# Design review of a minibinder against a Pseudomonas NlpC/P60 protein

The target was an NlpC/P60 domain-containing protein from Pseudomonas.

Target sequence: MKGIADYLSAPYRDGARGPLAFDCYGLVNAVRHEVFGLPLMPSLGGVGRSKLRENTKAYREISAGLEECPPEPGAIASALIGEFLDHVGVVVYLDGQLKVLDTNPGGPRIRTVRDFESRYQRVVYYR

Starting minibinder: NPNSSLSPDDEREFLRQLRKYLKRAKKAGMKNEDIIEQFEKMMSEEEREDLLRILKELDEEEQ

Folding the sequences together gives this model.
């Protein structure tokens, strides 16, 4: 079984779905499935981060099938600008704290939920 | 946007929502430079052109 540390070594690549590289959505989908045993979400083949229309539409369609929740392990952390999807991460429990694992062109990182929320206008979580 | 997979109605709604957000952000005191940076990594080149056009239109309405 993969641990969280394996994802911290994977480089960012726009549109990537793993196993060697991920974009933000690809990482969330992979971690939820491979670490938390949740069903894979649609791959969204070819949709990169630079398509706000398509990313926001896909976010609304996927989240309609999920339940809004507080931050908890396995939850999707969705960062929003107004009604638009900015970024996604996945909530994990690490070193006695709830944290958000995400990736951007600078590579994967993990931050406390509080730190993650301070960087974005609004964050909503989905189970 | 000719490269969008959205229907014409969905395209119009997207642009309306974007304009609505931008108007509120400017009214709240955000500068155009800060708004552009906010969206910088989330937009295609065509979407960035939409953003810049709408910001110019809003600036002209404030005169």
């Amino acid at each position: 079984m993969k641990g969280i540390a394996d994802y911290l070594s994977a480089p960012y690549r726009d549109g990537a779905r793993g196993p060697l590289a991920f974009d933000c959505y690809g990482l969330v989908n992979a971690v939820r499935h491979e670490v938390f045993g949740l069903p894979l979400m649609p791959s969204l083949g070819g949709v990169g981060r630079s398509k706000l229309r398509e990313n926001t539409k896909a976010y609304r369609e996927i989240s309609a099938g999920l339940e809004e929740c507080p931050p908890e392990p396995g939850a999707i952390a969705s960062a929003l600008i107004g009604e638009f999807l900015d970024h996604v991460g996945v909530v994990v429990y690490l070193d006695g704290q709830l944290k958000v694992l995400d990736t951007n062109p600078g590579g994967p990182r993990i931050r406390t939920v509080r730190d993650f929320e301070s960087r974005y206008q609004r964050v909503v979580y989905y189970r | 946007n000719p490269n969008s997979s959205l229907s014409p109605d969905d395209e119009r709604e997207f642009l309306r929502q974007l304009r609505k957000y931008l108007k509120r952000a400017k009214k709240a005191g955000m500068k155009n430079e800060d708004i552009i940076e906010q969206f910088e990594k989330m937009m295609s080149e065509e979407e960035r052109e939409d953003l810049l056009r709408i910001l110019k239109e809003l600036d002209e309405e404030e005169q």

All structures and effects on binding described here were predicted by computation, and none was tested in an experiment.

## The face against target Arg53 and Phe84

Round 1 put arginine in place of the binder's Leu6, and predicted binding was greatly reduced. In the starting design, this loop leucine lay against target Arg53 and Lys57. The variant could not be docked with confidence, so its contacts were unknown, but a positive charge between two basic side chains was a plausible cause. The starting design remained the parent, meaning the best design so far, on which each new swap was made and judged.

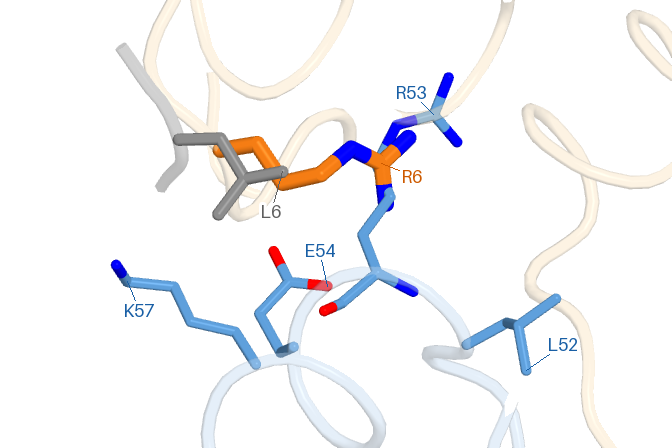
Arginine in place of Leu6, laid onto the parent's pose near target Leu52, Arg53, Glu54 and Lys57, with the old side chain gray, the new one orange and target residues blue. Each close-up shows one of several predicted models, with close polar atoms joined by dashes; some don't hold up in repeat predictions, and the text doesn't count them.

In round 2, aspartate in place of Leu18 gave a binder predicted to bind far worse. The leucine, on the binder's first helix, had rested against target Phe84, and no reliable pose emerged for the variant. A short, charged side chain is costly to bury and probably made a poor partner for the aromatic ring. The swap was dropped.

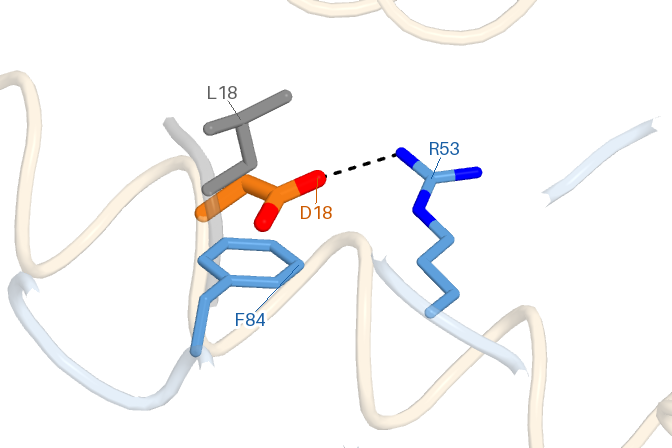
Aspartate in place of Leu18, with target Arg53 and Phe84.

Round 3 tried tyrosine in place of Phe14, on the same helix, and the swap was predicted to impair binding. Both rings contacted target Leu52, Arg53 and Phe84. Nearby, binder Glu11 stopped packing against target Arg53, while binder Glu46 gained a salt bridge to it. The added hydroxyl may have suited this largely nonpolar contact poorly, though the contacts gave no clear explanation. Phenylalanine stayed.

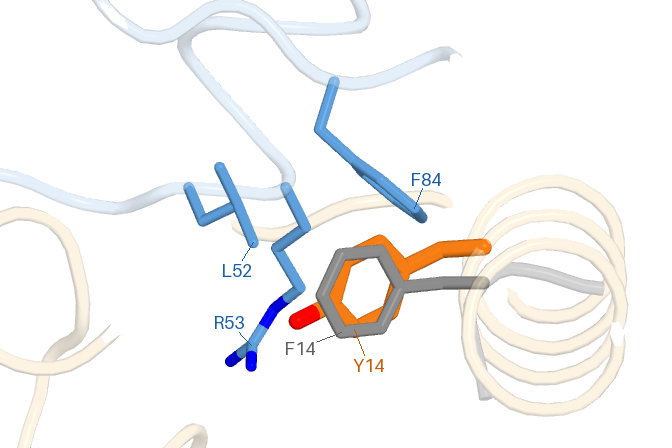
Tyrosine in place of Phe14, beside target Leu52, Arg53 and Phe84.

With phenylalanine in place of both Asn1 and Gln17, the round 4 design was expected to be a weaker binder. Position 1 went from having no steady contact to grazing target Gly45. On the first helix, position 17 traded a hydrogen bond to target Arg60 for packing against Arg60, Glu83 and Phe84, while binder Leu6 lost its contact with target Lys57. The new packing did not explain the decline, and neither swap was tested alone. Both were discarded.

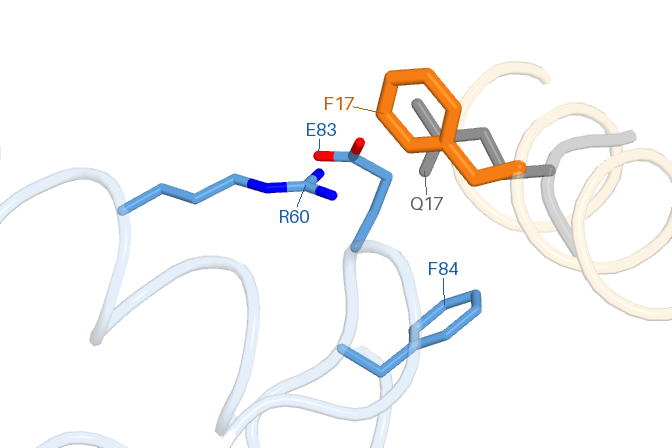
Phenylalanine in place of Gln17, with target Arg60, Glu83 and Phe84.

## The nonpolar patch of target Leu52, Ile81 and Phe84

Round 5 placed tyrosine in place of both Asn1 and Met42, and predicted binding was sharply reduced. Met42, in the loop between the binder's second and third helices, had packed against target Leu52, Ile81 and Asp86 and shared a backbone hydrogen bond with Leu52. The variant had no dependable pose. Since Asn1 made no steady contact, a bulky ring at position 42 was the likelier cause, though this was not isolated. The parent stood.

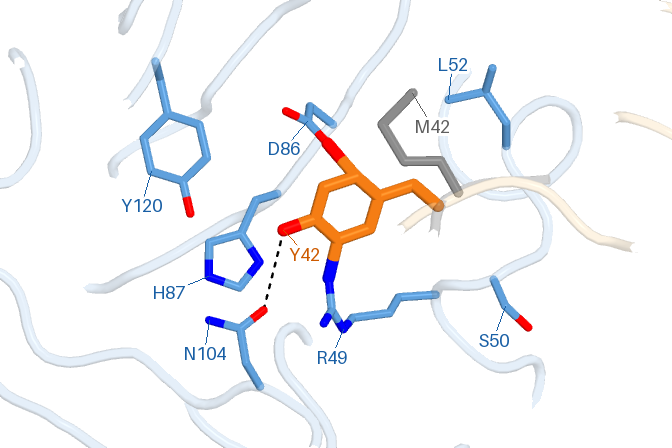
Tyrosine in place of Met42, among target residues including Arg49, Ser50, Leu52 and Asp86.

Round 6 combined methionine in place of Gln17 with isoleucine in place of Met43, and predicted binding was improved. Met17 gave up the hydrogen bond to target Arg60 and lay against Arg60 and Phe84, while Ile43 kept the loop's contact with target Leu52. Binder Tyr21 also reached target Phe84, and binder Asp10 reached target Lys57. A flexible nonpolar chain may have fitted position 17 better than the ring of round 4, but the gain could equally have come from Ile43. This design became the parent.

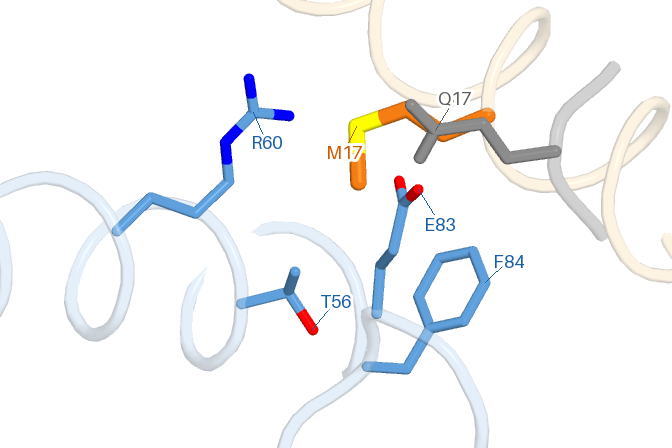
Methionine in place of Gln17, with target Thr56, Arg60, Glu83 and Phe84.

The round 7 variant, with methionine in place of Phe14 and isoleucine in place of Leu18, was predicted to bind worse. Met14 kept contact with target Arg53 but left Leu52 and Phe84 for Thr56 and Lys57. Ile18 still met target Phe84 and added Arg53. Losing the ring that spanned two hydrophobic target residues may have outweighed the new contacts, although the branched isoleucine could also have contributed. Neither swap was kept.

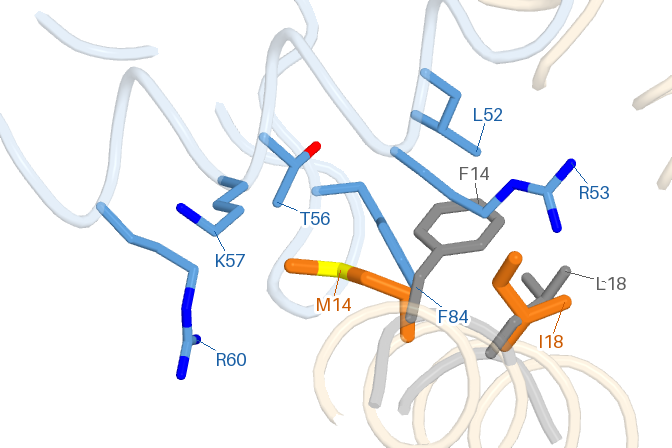
Methionine in place of Phe14 and isoleucine in place of Leu18, with target Leu52, Arg53, Thr56, Lys57, Arg60 and Phe84.

In round 8, isoleucine in place of Met42 was predicted to improve binding. In the parent, the methionine touched target Leu52, Ile81, Phe84 and Asp86. Isoleucine touched only Leu52 and Asp86, and this model lacked the backbone hydrogen bond to Leu52. The contacts therefore did not account for the gain, and one possibility was that a compact, beta-branched residue steadied the loop. Ile42 joined Met17 and Ile43 in the parent.

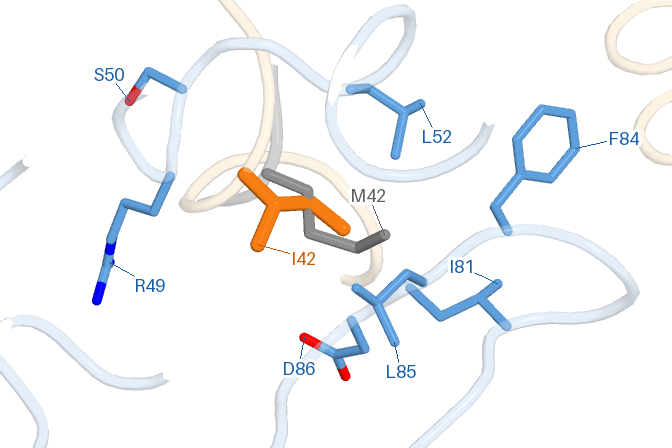
Isoleucine in place of Met42, among target residues including Leu52, Ile81, Phe84 and Asp86.

## The charged stretch from target Lys51 to Lys57

Round 9 introduced glycine in place of Ser5 and threonine in place of Ala25, leaving predicted binding essentially unchanged. The binder's loop serine had brushed target Glu54, and the glycine brushed Lys57 instead. Position 25, on the first helix, had no steady target contact in either form. Both sites appeared peripheral, and the parent was retained.

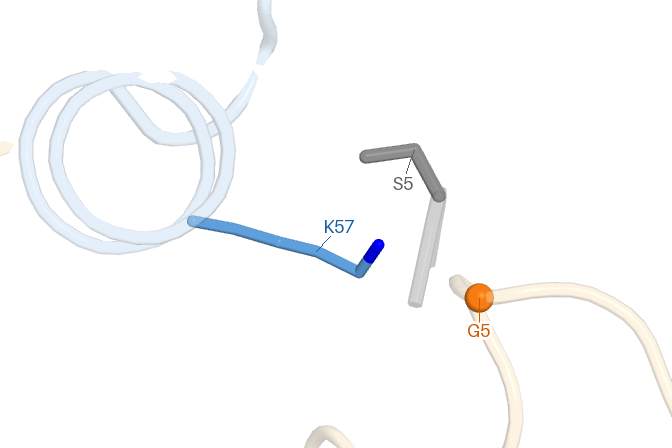
Glycine in place of Ser5 near target Lys57, with the parent laid onto the new pose.

Valine in place of Glu47, in round 10, was expected to make a much weaker binder. From the binder's third helix, the glutamate had packed against target Lys51, Leu52 and Arg53, accepted hydrogen bonds from the backbone of Leu52 and Arg53, and formed a salt bridge with Arg53. Valine made no lasting contact, the binder shifted, and its Glu11 lost a salt bridge to target Arg53. The carboxylate thus seemed to fix the binder's position, despite lying near the like charge of target Glu54. Glu47 stayed.

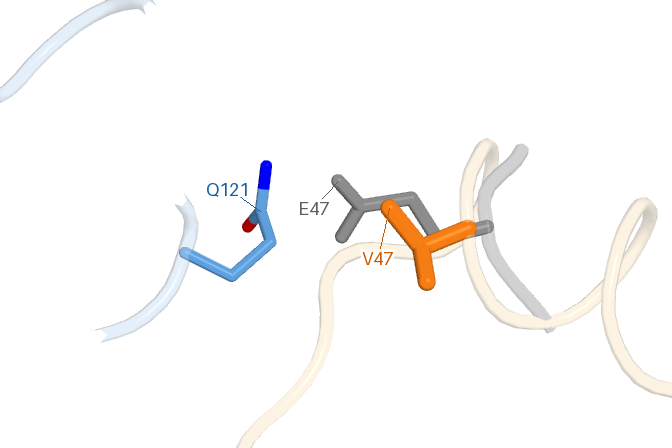
Valine in place of Glu47, with target Gln121 drawn and the parent laid onto the new pose.

Round 11 paired methionine in place of Leu18 with alanine in place of Glu47, and the design was predicted to bind far worse. It yielded no trustworthy pose. Alanine could not supply the glutamate's hydrogen bonds or salt bridge, which fitted round 10, but any effect of Met18 on the contact with target Phe84 could not be separated. The pair was dropped.

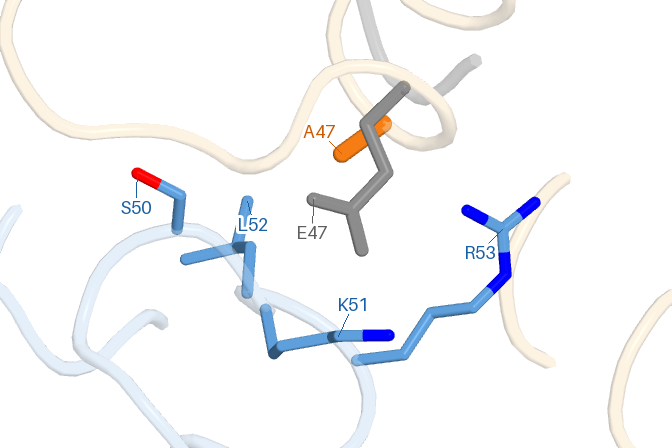
Alanine in place of Glu47, laid onto the parent's pose beside target Ser50, Lys51, Leu52 and Arg53.

Round 12 carried isoleucine in place of Phe14, threonine in place of Ile42 and serine in place of Glu47, which together were predicted to impair binding severely. All three parent residues had touched target Leu52, and the variant's placement was uncertain. Serine was probably too short to stand in for glutamate, while the other swaps removed nonpolar surface. No single swap could be blamed, and none went forward.

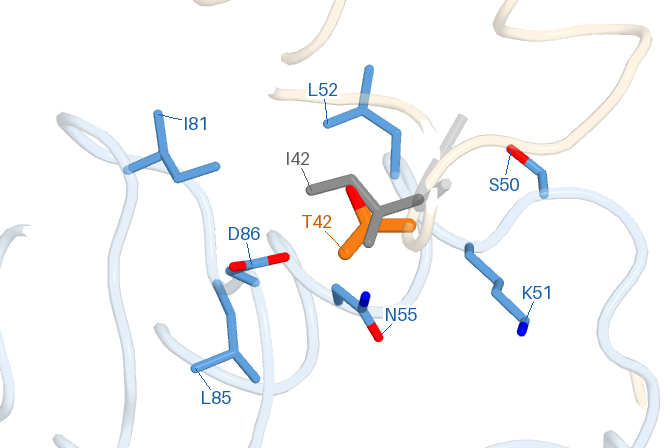
Threonine in place of Ile42, among target residues including Leu52, Ile81, Leu85 and Asp86.

In round 13, with lysine in place of Glu11 and arginine in place of Leu18, predicted binding was again greatly reduced. Glu11 had formed a salt bridge with target Arg53, and Leu18 had covered part of target Phe84. With no credible pose to inspect, the likely explanations were repulsion from this basic surface and, as in round 2, a charge at a nonpolar contact. The parent was kept.

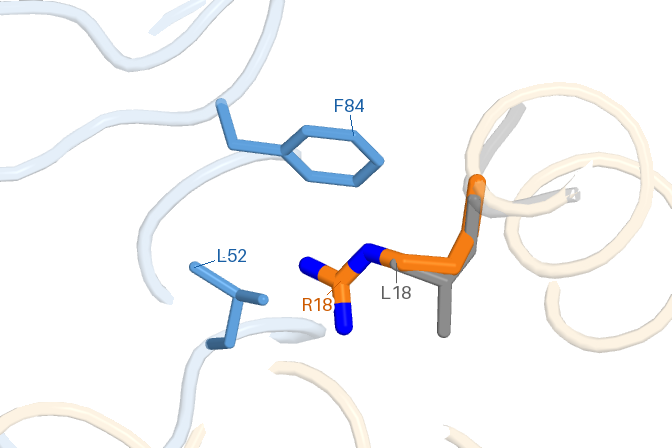
Arginine in place of Leu18, laid onto the parent's pose near target Leu52 and Phe84.

## The rim of the interface and positions beyond it

Round 14 brought glutamate in place of Asp10, aspartate in place of Ser44 and arginine in place of Lys56, and the result was expected to be a stronger binder. On the first helix, Glu10 preserved the packing and salt bridge that aspartate had made with target Lys57, though it came near target Glu61. In the loop, Asp44 kept the backbone hydrogen bond to target Ser50 and added a salt bridge to Lys51. Binder position 56, on the third helix, had no steady contact before or after. The new salt bridge was the most evident explanation, but no variant isolated it. All three swaps entered the parent.

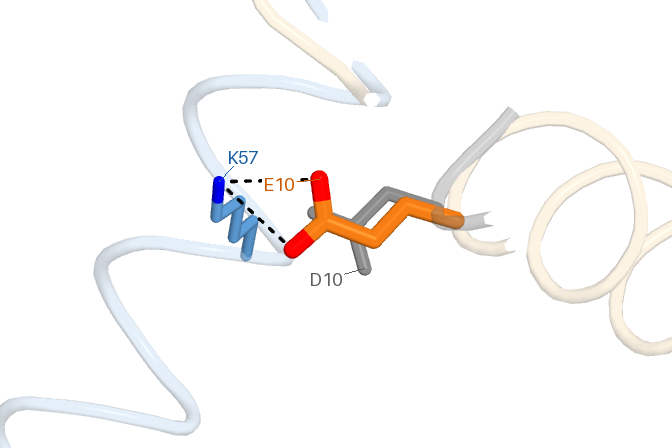
Glutamate in place of Asp10, beside target Lys57.

Round 15 tested glycine in place of Ser5, aspartate in place of Glu11 and arginine in place of Lys26, and predicted binding was about the same. Where serine had only grazed target Glu54 and Lys57, Gly5 made a backbone hydrogen bond to Lys57. Asp11 lost the packing against target Arg53 but held the salt bridge, and position 26 made no steady contact either way. Charge may have mattered more than length at position 11, unless the swaps offset one another. They were not carried forward.

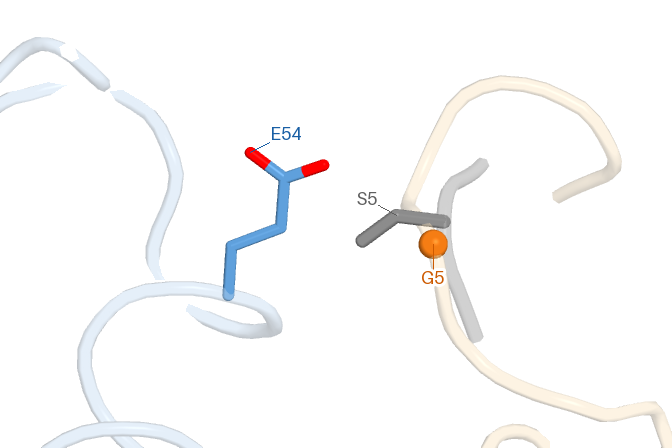
Glycine in place of Ser5, with target Glu54.

In round 16, phenylalanine in place of Leu22 left predicted binding effectively unchanged. Neither side chain, on the binder's first helix, made steady contact with the target. Binder Glu47 lost its packing against target Arg53 but retained its polar bonds. The larger ring seemed to be tolerated without adding anything, and the parent stood.

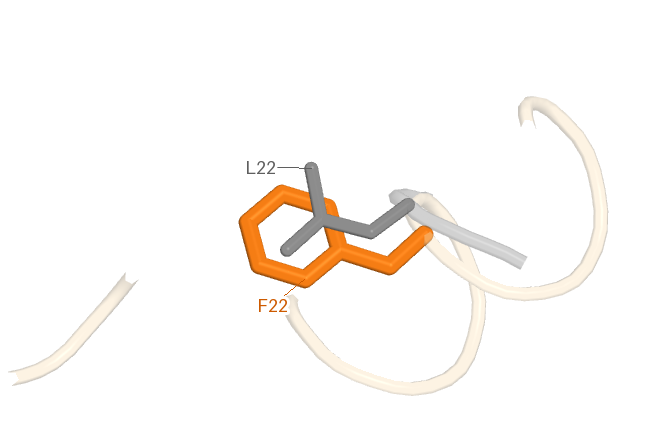
Phenylalanine in place of Leu22, with no target residue close enough to be drawn.

## The interface as a whole

The best design came from round 14 and was predicted to bind far better than the start. It carried Glu10, Met17, Ile42, Ile43, Asp44 and Arg56. Its interface was modeled with confidence and included the backbone hydrogen bond between binder Ile42 and target Leu52 that had been absent in round 8.

Final minibinder: NPNSSLSPDEEREFLRMLRKYLKRAKKAGMKNEDIIEQFEKIIDEEEREDLLRILRELDEEEQ

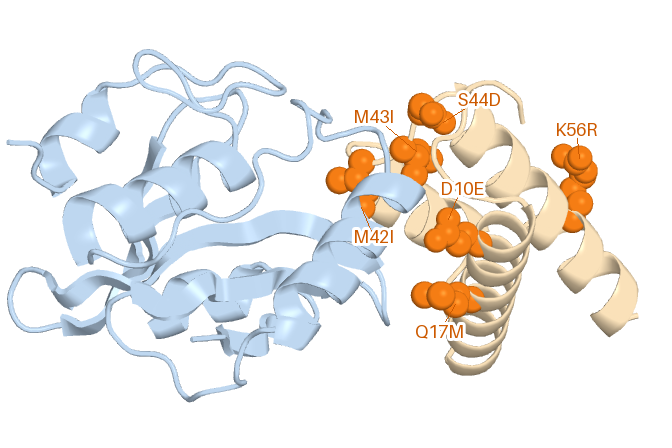
The final complex, with the target pale blue, the binder pale orange and side chains that differ from the start as orange spheres.

The predictions favored a nonpolar cover over target Leu52, Ile81 and Phe84. On the binder, this meant phenylalanine at 14, leucine at 18 and isoleucine at 42, with Met17 and Ile43 favored as a pair. Binder Tyr21, Gln38 and Phe39 also lay on this patch but were never varied.

Around that patch, the models favored acidic side chains facing the target's basic ones. Binder Glu47 had the clearest support, engaging both the target backbone and Arg53. Binder Glu11 and Asp50 also paired with target Arg53, Glu10 with target Lys57, and Asp44 with target Lys51. Leucine suited binder position 6, against target Arg53 and Lys57.

The predictions argued against removing the binder's carboxylate at 47, placing a positive charge at 6, placing a charge at 18, or replacing Phe14, even with tyrosine. Aromatic rings at 17 or 42 and lysine at 11 also looked unfavorable, although they appeared only alongside other swaps. The swaps tried at binder positions 5, 22, 25 and 26 offered no predicted gain.